The target is a DUF4157 domain-containing protein from Eikenella, and the binder is a minibinder of 79 residues.

Target sequence: MPPRSRPLTPAETKLARSVFGSGLRYERIRLHGGAWWLLTRNIAIAPFGHVYFPANRFCPDFAKRPLIERAWLVHELTHVWQHQNGFPVWLGGSLQALRLGYLKNRAYRLPMLDTVPHLNRLNMEQQAEIFALYYRAAICHDPAATPYLPQLQRLLQPFFANPKSRELWPKWL

Starting binder sequence: MLTRRERRRRRAFERARRALVRAFRRNGASEELIDFVENLNGEESAIASLGSANPTKSIVASFFIAFFIDLEEEEEEEE

Co-folded model of the target and the binder:
């Protein structure tokens, strides 16, 4: 199958706006699927402001998919936000692969949220998990996520105040 | 003979490759990985590297393939 490339659907854009607001230039974002060169089965990549999904996970409209897939889109769009905000996502992702192996859960593992003083104290993957968890809690009312909503709102307050602030960059690659 | 567009893509690729080599060295990458990145010389070499048993090489190869695709799309949008 040849690779497919498309913009966000209107429903996907609405979904993303509920989380990222004015923090993304939505018209510049493309989603890719069907790429034979992306050999992962369950991992998408977003190194340069666009998202590449494995062929078996790409779909016409993620906004119509179950909660897990919608949250996955939010996770990957967080990397688009990081990129649009000037953070070198591709370099950070390459260093994560060097340090921890690409599939290691430790890159995504969140500390106790009450112990985290600022979003920028989380690495790029942990930040994406925060945004995905916020979507689940605040937008989808997922009972597994809603207990964390106060802590998520506290951590995301600097983003909501100024989503383009360079202070939001992870303090480390 | 390379076109102007192809020369621009090659220069951007070489800048990204050099940046990755520097970052890998600073972070203790093995000589095998450094040599791998130094020997990437374009999209075709990245494609050839996708089958590596080393997951770091495979991920880096994927990033450089995405780089060329995104650069091509960016140029088309400017037109």
């Amino acid at each position: 199958m040849p690779p497919r490339s498309r913009p966000l659907t209107p429903a996907e854009t609405k979904l993303a706006r509920s989380v990222f607001g004015s923090g993304l230039r939505y018209e510049r974002i493309r989603l890719h699927g069907g790429a034979w060169w992306l050999l992962t089965r369950n991992i998408a990549i977003a190194p340069f402001g666009h998202v590449y999904f494995p062929a078996n996970r790409f779909c016409p409209d993620f906004a119509k998919r179950p909660l897990i897939e919608r949250a996955w889109l939010v996770h990957e769009l967080t990397h688009v936000w990081q990129h649009q905000n000037g953070f070198p996502v591709w370099l950070g992702g390459s260093l994560q692969a060097l340090r921890l192996g690409y599939l290691k859960n430790r890159a995504y593992r969140l500390p106790m949220l009450d112990t985290v003083p600022h979003l920028n104290r989380l690495n790029m993957e942990q930040q994406a998990e925060i945004f995905a968890l916020y979507y689940r809690a605040a937008i989808c009312h997922d009972p597994a996520a809603t207990p964390y909503l106060p802590q998520l709102q506290r951590l995301l307050q600097p983003f909501f105040a100024n989503p383009k602030s360079r202070e939001l960059w992870p303090k480390w690659l | 003979m390379l076109t102007r567009r192809e020369r621009r893509r090659r220069r951007a690729f070489e800048r990204a490759r050099r940046a990755l080599v520097r970052a890998f060295r600073r972070n203790g990458a093995s000589e095998e990985l450094i040599d791998f990145v130094e020997n990437l010389n374009g999209e075709e070499s990245a494609i050839a590297s996708l089958g590596s048993a080393n997951p770091t090489k495979s991920i880096v190869a994927s990033f450089f393939i995405a780089f060329f695709i995104d650069l091509e799309e960016e140029e088309e949008e400017e037109e």

Every structure and every effect on binding described here is computed from models, and none has been tested by experiment.

The first step makes the edit I59S in helix 4 of the binder, and the result is a poorer predicted binder, so the starting design remains the working design. In that design the binder's I59 lies against A97 and Y102 of the target. S59 keeps only a marginal contact with A97 and loses Y102, and nearby F63 no longer reaches the target's W90. A likely reason is that serine is too small and polar to replace the greasy surface that isoleucine offers.

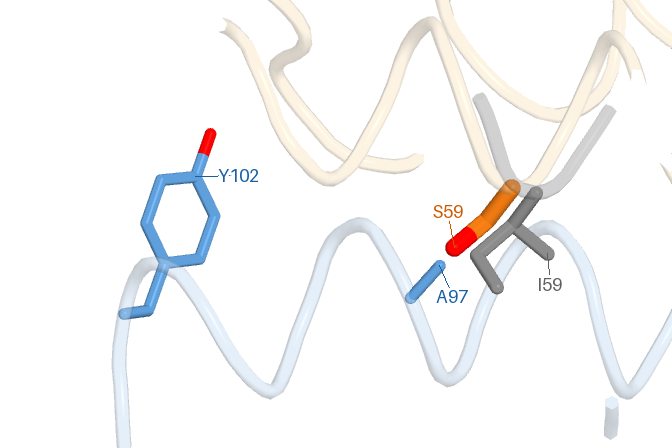
Close-up of I59S, with the old side chain in gray, the new one in orange and the target's A97 and Y102 in blue. These views use one predicted model apiece and draw its polar contacts as dashes; the text goes by what most predictions agree on, which may be fewer bonds.

The second step turns to helix 1 with N27F. Predicted affinity decreases sharply, and the working design is unchanged. The binder's N27 touches the target's L95 and hydrogen-bonds to R99. F27 still touches L95, yet the hydrogen bond is gone. Phenylalanine's side chain cannot form an ordinary hydrogen bond, and losing that link to a charged residue probably accounts for at least part of the drop.

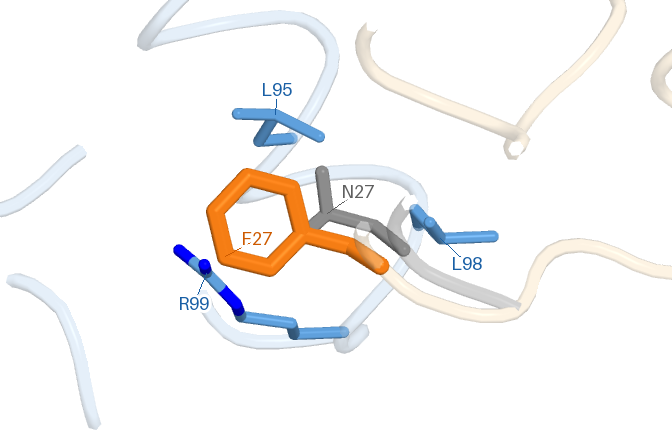
Close-up of N27F, with the target's L95, L98 and R99.

Next, L20F in helix 1 is combined with E73W near the end of helix 4. The pair far underperforms the working design in silico and is set aside. Before the change, the binder's L20 rests on the target's W90, while E73 has only slight contact with S5, R30 and H32. Afterward the model gives no reliable placement for either new side chain, so the contacts cannot explain the result, and the two edits cannot be judged separately.

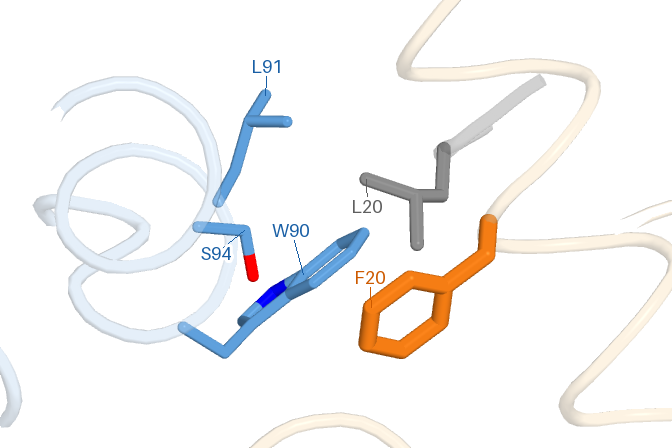
Close-up of L20F, with the target's W90, L91 and S94.

L20F returns in the following step, this time with L50A in helix 3. This double mutant is also a poorer predicted binder, by a plain margin, and is not carried forward. F20 still rests on the target's W90, as L20 does. At position 50, however, leucine covers the target's W36 and W37, whereas alanine has only faint contact with W37 and L39. The whole binder also shifts, and N27 loses both L95 and its hydrogen bond to R99. The loss of nonpolar surface at position 50 may contribute, though the pair does not isolate it.

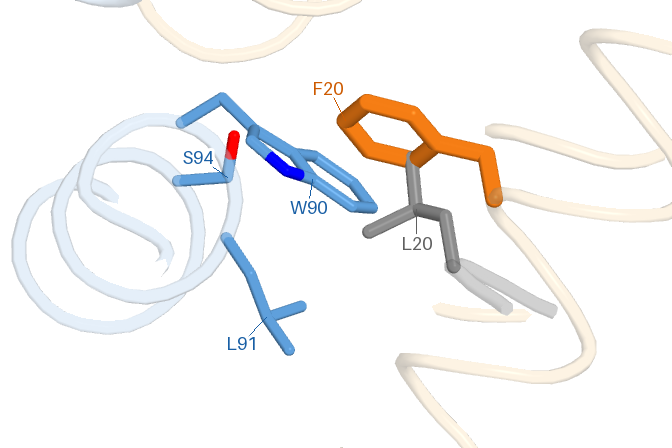
Close-up of L20F, with the target's W90, L91 and S94.

In the next step a single edit, E73R, reverses the charge near the end of helix 4. It is a better predicted binder and becomes the working design. The contacts do not explain why: E73 sits loosely near the target's S5, R30 and H32, and R73 ends up close to R30, which carries the same positive charge. On simple charge grounds the original glutamate would seem the more natural partner, so the gain is best left unexplained.

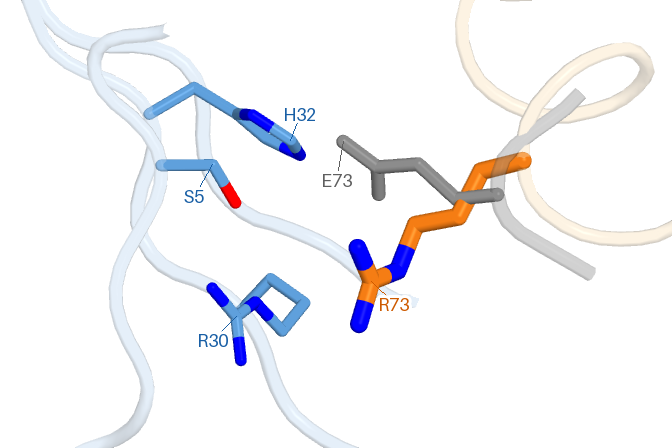
Close-up of E73R, with the target's S5, R30 and H32.

The step after this pairs L20E in helix 1 with I59V in helix 4. The outcome is a much poorer predicted binder, and the working design keeps L20 and I59. E20 still touches the target's W90 and gains a hydrogen bond to S94, but it gives up the contact that L20 makes with L91. V59 retains A97 and loses Y102, and the binder's placement shifts. Putting a charge among nonpolar neighbors probably costs more than the new hydrogen bond returns, although the smaller side chain at position 59 could share the blame.

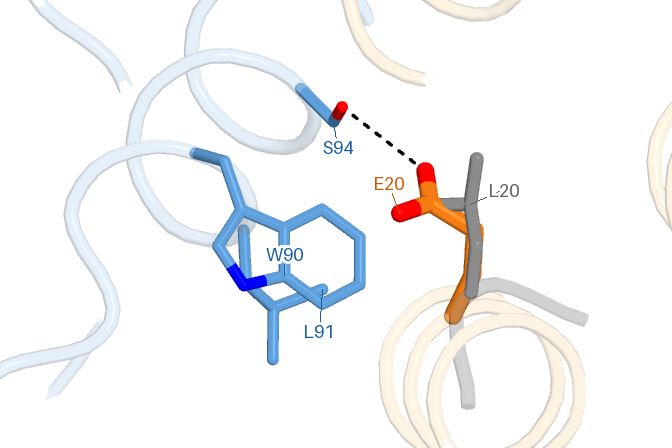
Close-up of L20E, with the target's W90, L91 and S94.

A16R in helix 1 and R73L in helix 4 are then made together. The pair outperforms the working design in silico and replaces it. The binder's A16 touches only the target's W90, while R16 reaches both W90 and F48. At the other end, R73 sits near the like-charged R30, and L73 instead lies against H32. Removing that repulsion and adding reach at position 16 are both plausible sources of the gain, but the pair cannot divide the credit. Some contacts are lost as well, including those of I47 with W36 and D70 with F48.

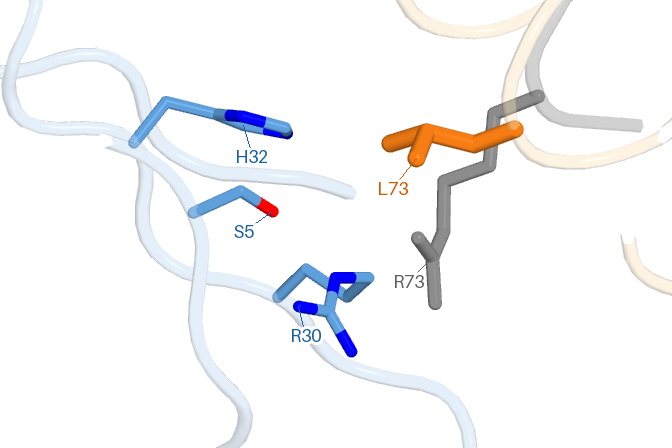
Close-up of R73L, with the target's S5, R30 and H32.

The next step joins L50Y in helix 3 to S58W in helix 4. Predicted affinity stays about the same, so the working design is kept. Y50 holds on to the target's W36 but loses W37. W58, by contrast, adds a good deal: S58 has only slight contact with R41, while the tryptophan meets L38, R41 and I43 and hydrogen-bonds to T40. The backbones of the binder's S52 and A53 also gain hydrogen bonds to R41. Losses and gains may offset each other here, and the extra contacts bring no predicted benefit overall.

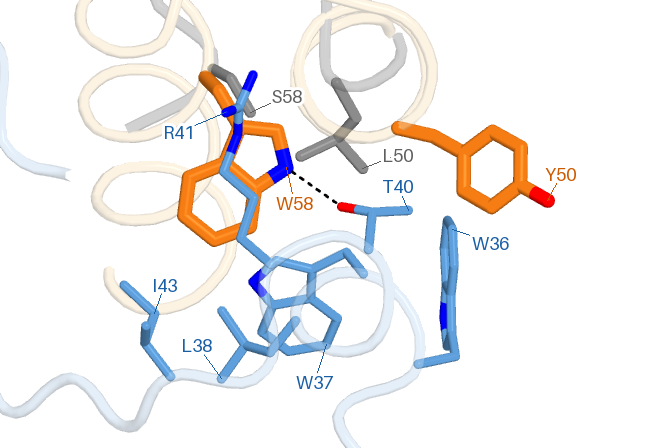
Close-up of S58W and L50Y, with the target's W36, W37, L38, T40, R41 and I43.

A29L, in a loop, and F63I, in helix 4, form the following pair. It is a far poorer predicted binder, and neither edit is retained. L29 touches the target's L98 just as A29 does. F63 lies against I45, P47, W90 and G93; I63 keeps P47 and W90, picks up F48 and S94, and loses I45 and G93. The contact list therefore looks no thinner than before. One possible reason is that isoleucine lacks the flat aromatic ring that phenylalanine offers to W90, but the larger side chain at position 29 may matter too.

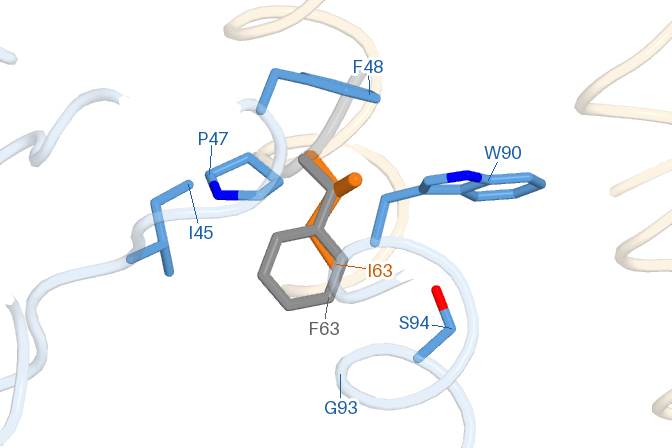
Close-up of F63I, with the target's I45, P47, F48, W90, G93 and S94.

Two more helix 4 residues change in the next step, F64G and I69P. Predicted affinity decreases greatly, and the working design stands. The binder's F64 has only a light contact with the target's W90, while I69 rests on W37 and Y52. The model no longer places the altered binder reliably, so new contacts cannot be read. Glycine and proline both tend to disrupt helices, and damage to helix 4 itself is a reasonable inference.

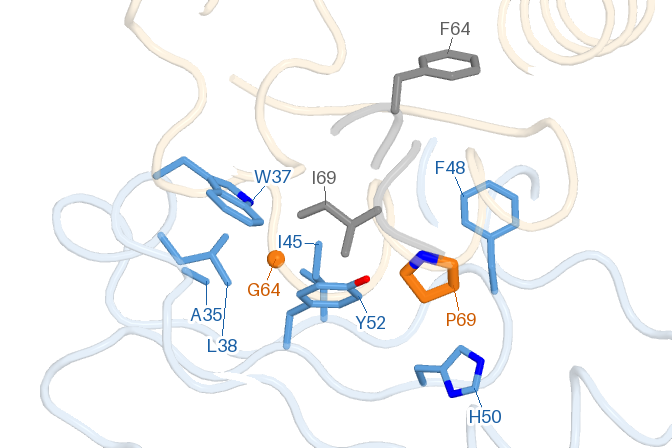
Close-up of I69P and F64G, with the variant laid onto the earlier design's pose and the target's A35, W37, L38, I45, F48, H50 and Y52.

I59S is now tried again, in the working design that carries R16 and L73. It is a far poorer predicted binder than that design, and I59 stays. The isoleucine again lies against the target's A97 and Y102, and with serine in its place the model loses a dependable placement of the binder. The loss of nonpolar surface remains the simplest explanation, and it agrees with the earlier result for the same edit.

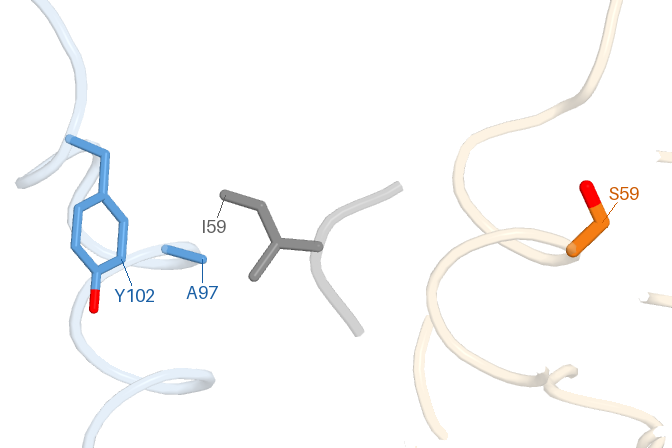
Close-up of I59S, with the variant laid onto the earlier design's pose and the target's A97 and Y102.

The next step combines L20R in helix 1 with D70E in helix 4. The pair falls far below the working design in predicted binding and is dropped. L20 rests on the target's W90, and D70 touches H50 and Y52 while hydrogen-bonding to Y52. Neither replacement has a trustworthy position in the model. A positive charge at position 20 may suit this nonpolar spot as badly as a negative one, but D70E could be responsible instead.

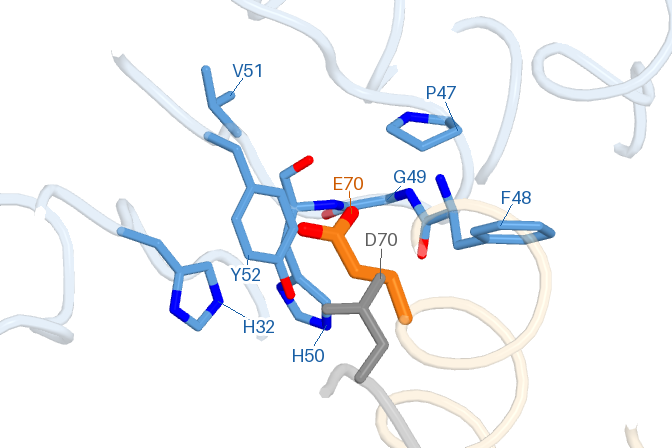
Close-up of D70E, with the variant laid onto the earlier design's pose and the target's H32, P47, F48, G49, H50, V51 and Y52.

F36W in helix 2 and I69K in helix 4 come next. Together they give a better predicted binder, which becomes the working design. Neither F36 nor W36 of the binder has a lasting contact with the target, so any effect there would be indirect. K69 keeps both contacts of I69, with the target's W37 and Y52. Lysine's long carbon chain can lie along aromatic rings while its charge stays in water, which may be why the swap is tolerated. Elsewhere, A19 meets W90, I47 regains W36, and the backbone of S62 hydrogen-bonds to W37. Which edit earns the gain is not resolved.

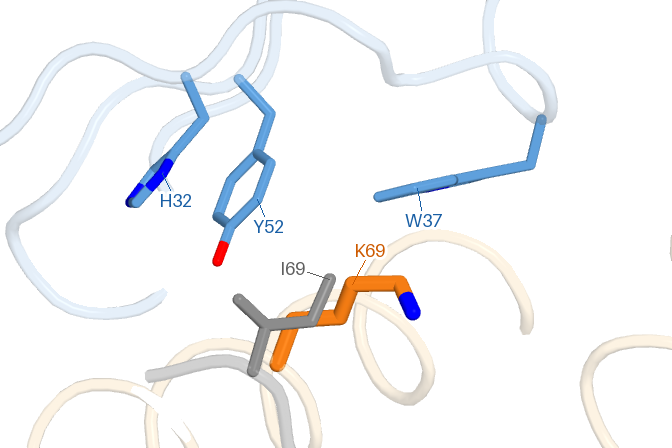
Close-up of I69K, with the target's H32, W37 and Y52.

In the step that follows, A19N in helix 1 accompanies T56Y in helix 4. The double mutant is a far poorer predicted binder, and the working design does not change. N19 still touches the target's W90. At position 56, the threonine side chain hydrogen-bonds to the backbone of A97 and touches A97 and L98; Y56 keeps only the contact with A97. The lost hydrogen bond is a likely contributor, and tyrosine's bulk may be another, though A19N is not cleared.

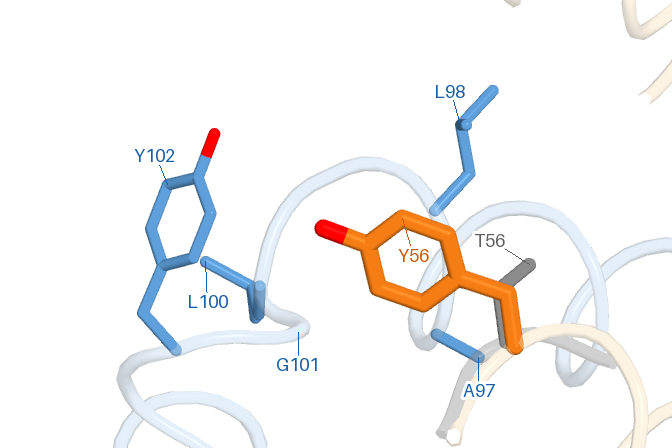
Close-up of T56Y, with the target's A97, L98, L100, G101 and Y102.

A23Q, in helix 1, is tested alone. Predicted affinity is essentially unchanged, and the working design keeps A23. Q23 holds the alanine's contacts with the target's L91 and L95 and adds L173, while the binder's S58 gains a hydrogen bond to R41. The additions do not register as an improvement, perhaps because a polar side chain gains little from nonpolar neighbors.

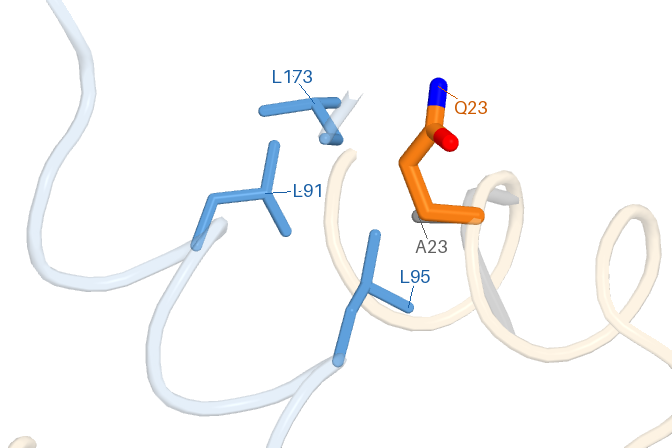
Close-up of A23Q, with the target's L91, L95 and L173.

The loop edit A29E is then paired with F67H in helix 4. The result far underperforms the working design in silico, and both original residues remain. On paper the edited positions look intact: E29 still touches the target's L98, and H67 still touches F48. The visible damage is in helix 1, where F24 loses S94 and N27 loses both L95 and its hydrogen bond to R99. Placing a charge beside L98 and a more polar ring beside F48 could each be unfavorable, and the pair does not separate them.

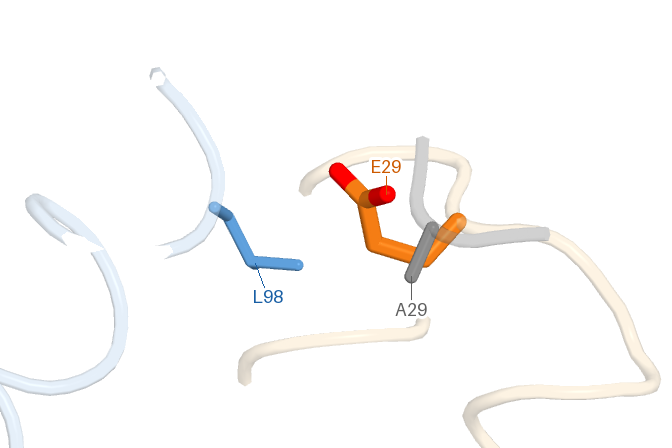
Close-up of A29E, with the target's L98.

The last step is E77N, near the tail of helix 4. It performs about the same as the working design and is not adopted. E77 has only a glancing contact with the target's R30, and N77 has no lasting one, while S58 gains a hydrogen bond to R41. So weak a contact probably contributes little, despite the opposite charges.

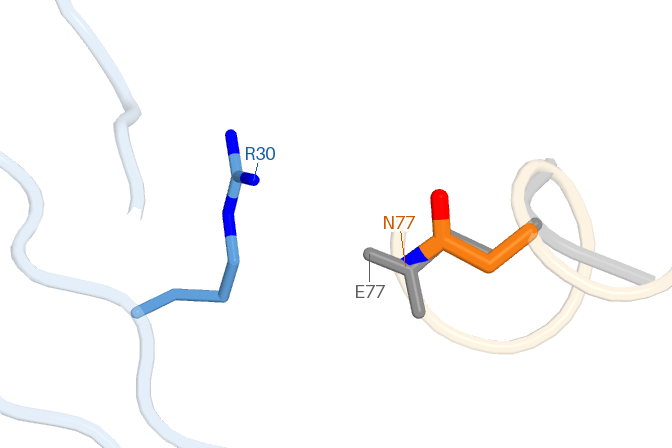
Close-up of E77N, with the target's R30.

The best design overall is therefore the one that gained F36W and I69K. It differs from the start by A16R, F36W, I69K and E73L, and is predicted to bind far better than the starting design.

Final binder sequence: MLTRRERRRRRAFERRRRALVRAFRRNGASEELIDWVENLNGEESAIASLGSANPTKSIVASFFIAFFKDLELEEEEEE

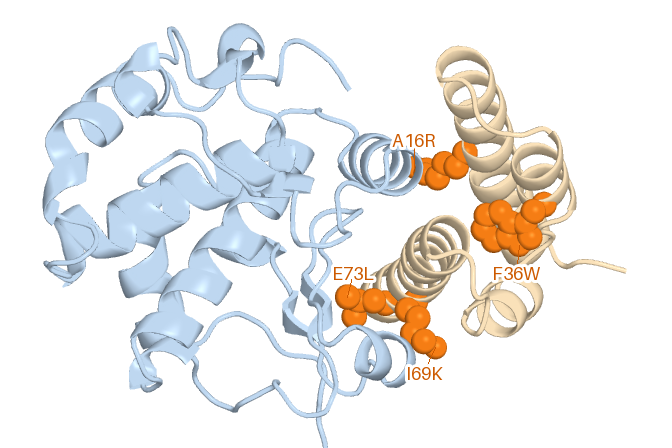
The whole final complex, with the target in pale blue, the binder in pale orange and the side chains that differ from the start as orange spheres.

Taken together, the predictions favor a binder that covers the target's exposed aromatic and nonpolar residues and adds a few well-placed hydrogen bonds. The clearest evidence is at position 59, where a nonpolar side chain large enough to reach both A97 and Y102 is favored; serine fails there twice on its own. N27 is similarly well supported, since phenylalanine alone keeps L95, loses the bond to R99 and is predicted to be much worse.

Other lessons are less certain because edits came together. Position 20, facing W90, seems to want a nonpolar side chain: both charged versions do very poorly, and phenylalanine brings no gain in either pairing. F63, also by W90, and F67, by F48, are best left as phenylalanine, and T56 is best kept for its hydrogen bond to the backbone of A97. At position 50, leucine spans W36 and W37; alanine appears too small, while tyrosine is tolerated alongside S58W.

Charge is not ruled out everywhere. Long side chains such as R16, beside F48 and W90, and K69, beside W37 and Y52, appear in designs predicted to improve. Near R30 and H32, position 73 favors arginine over glutamate for reasons the contacts do not show, and leucine fares better still when it arrives with R16. The predictions advise against small or polar replacements at the nonpolar core, against glycine or proline within helix 4, and against counting contacts as proof of benefit, since S58W and A23Q both add them without a predicted gain.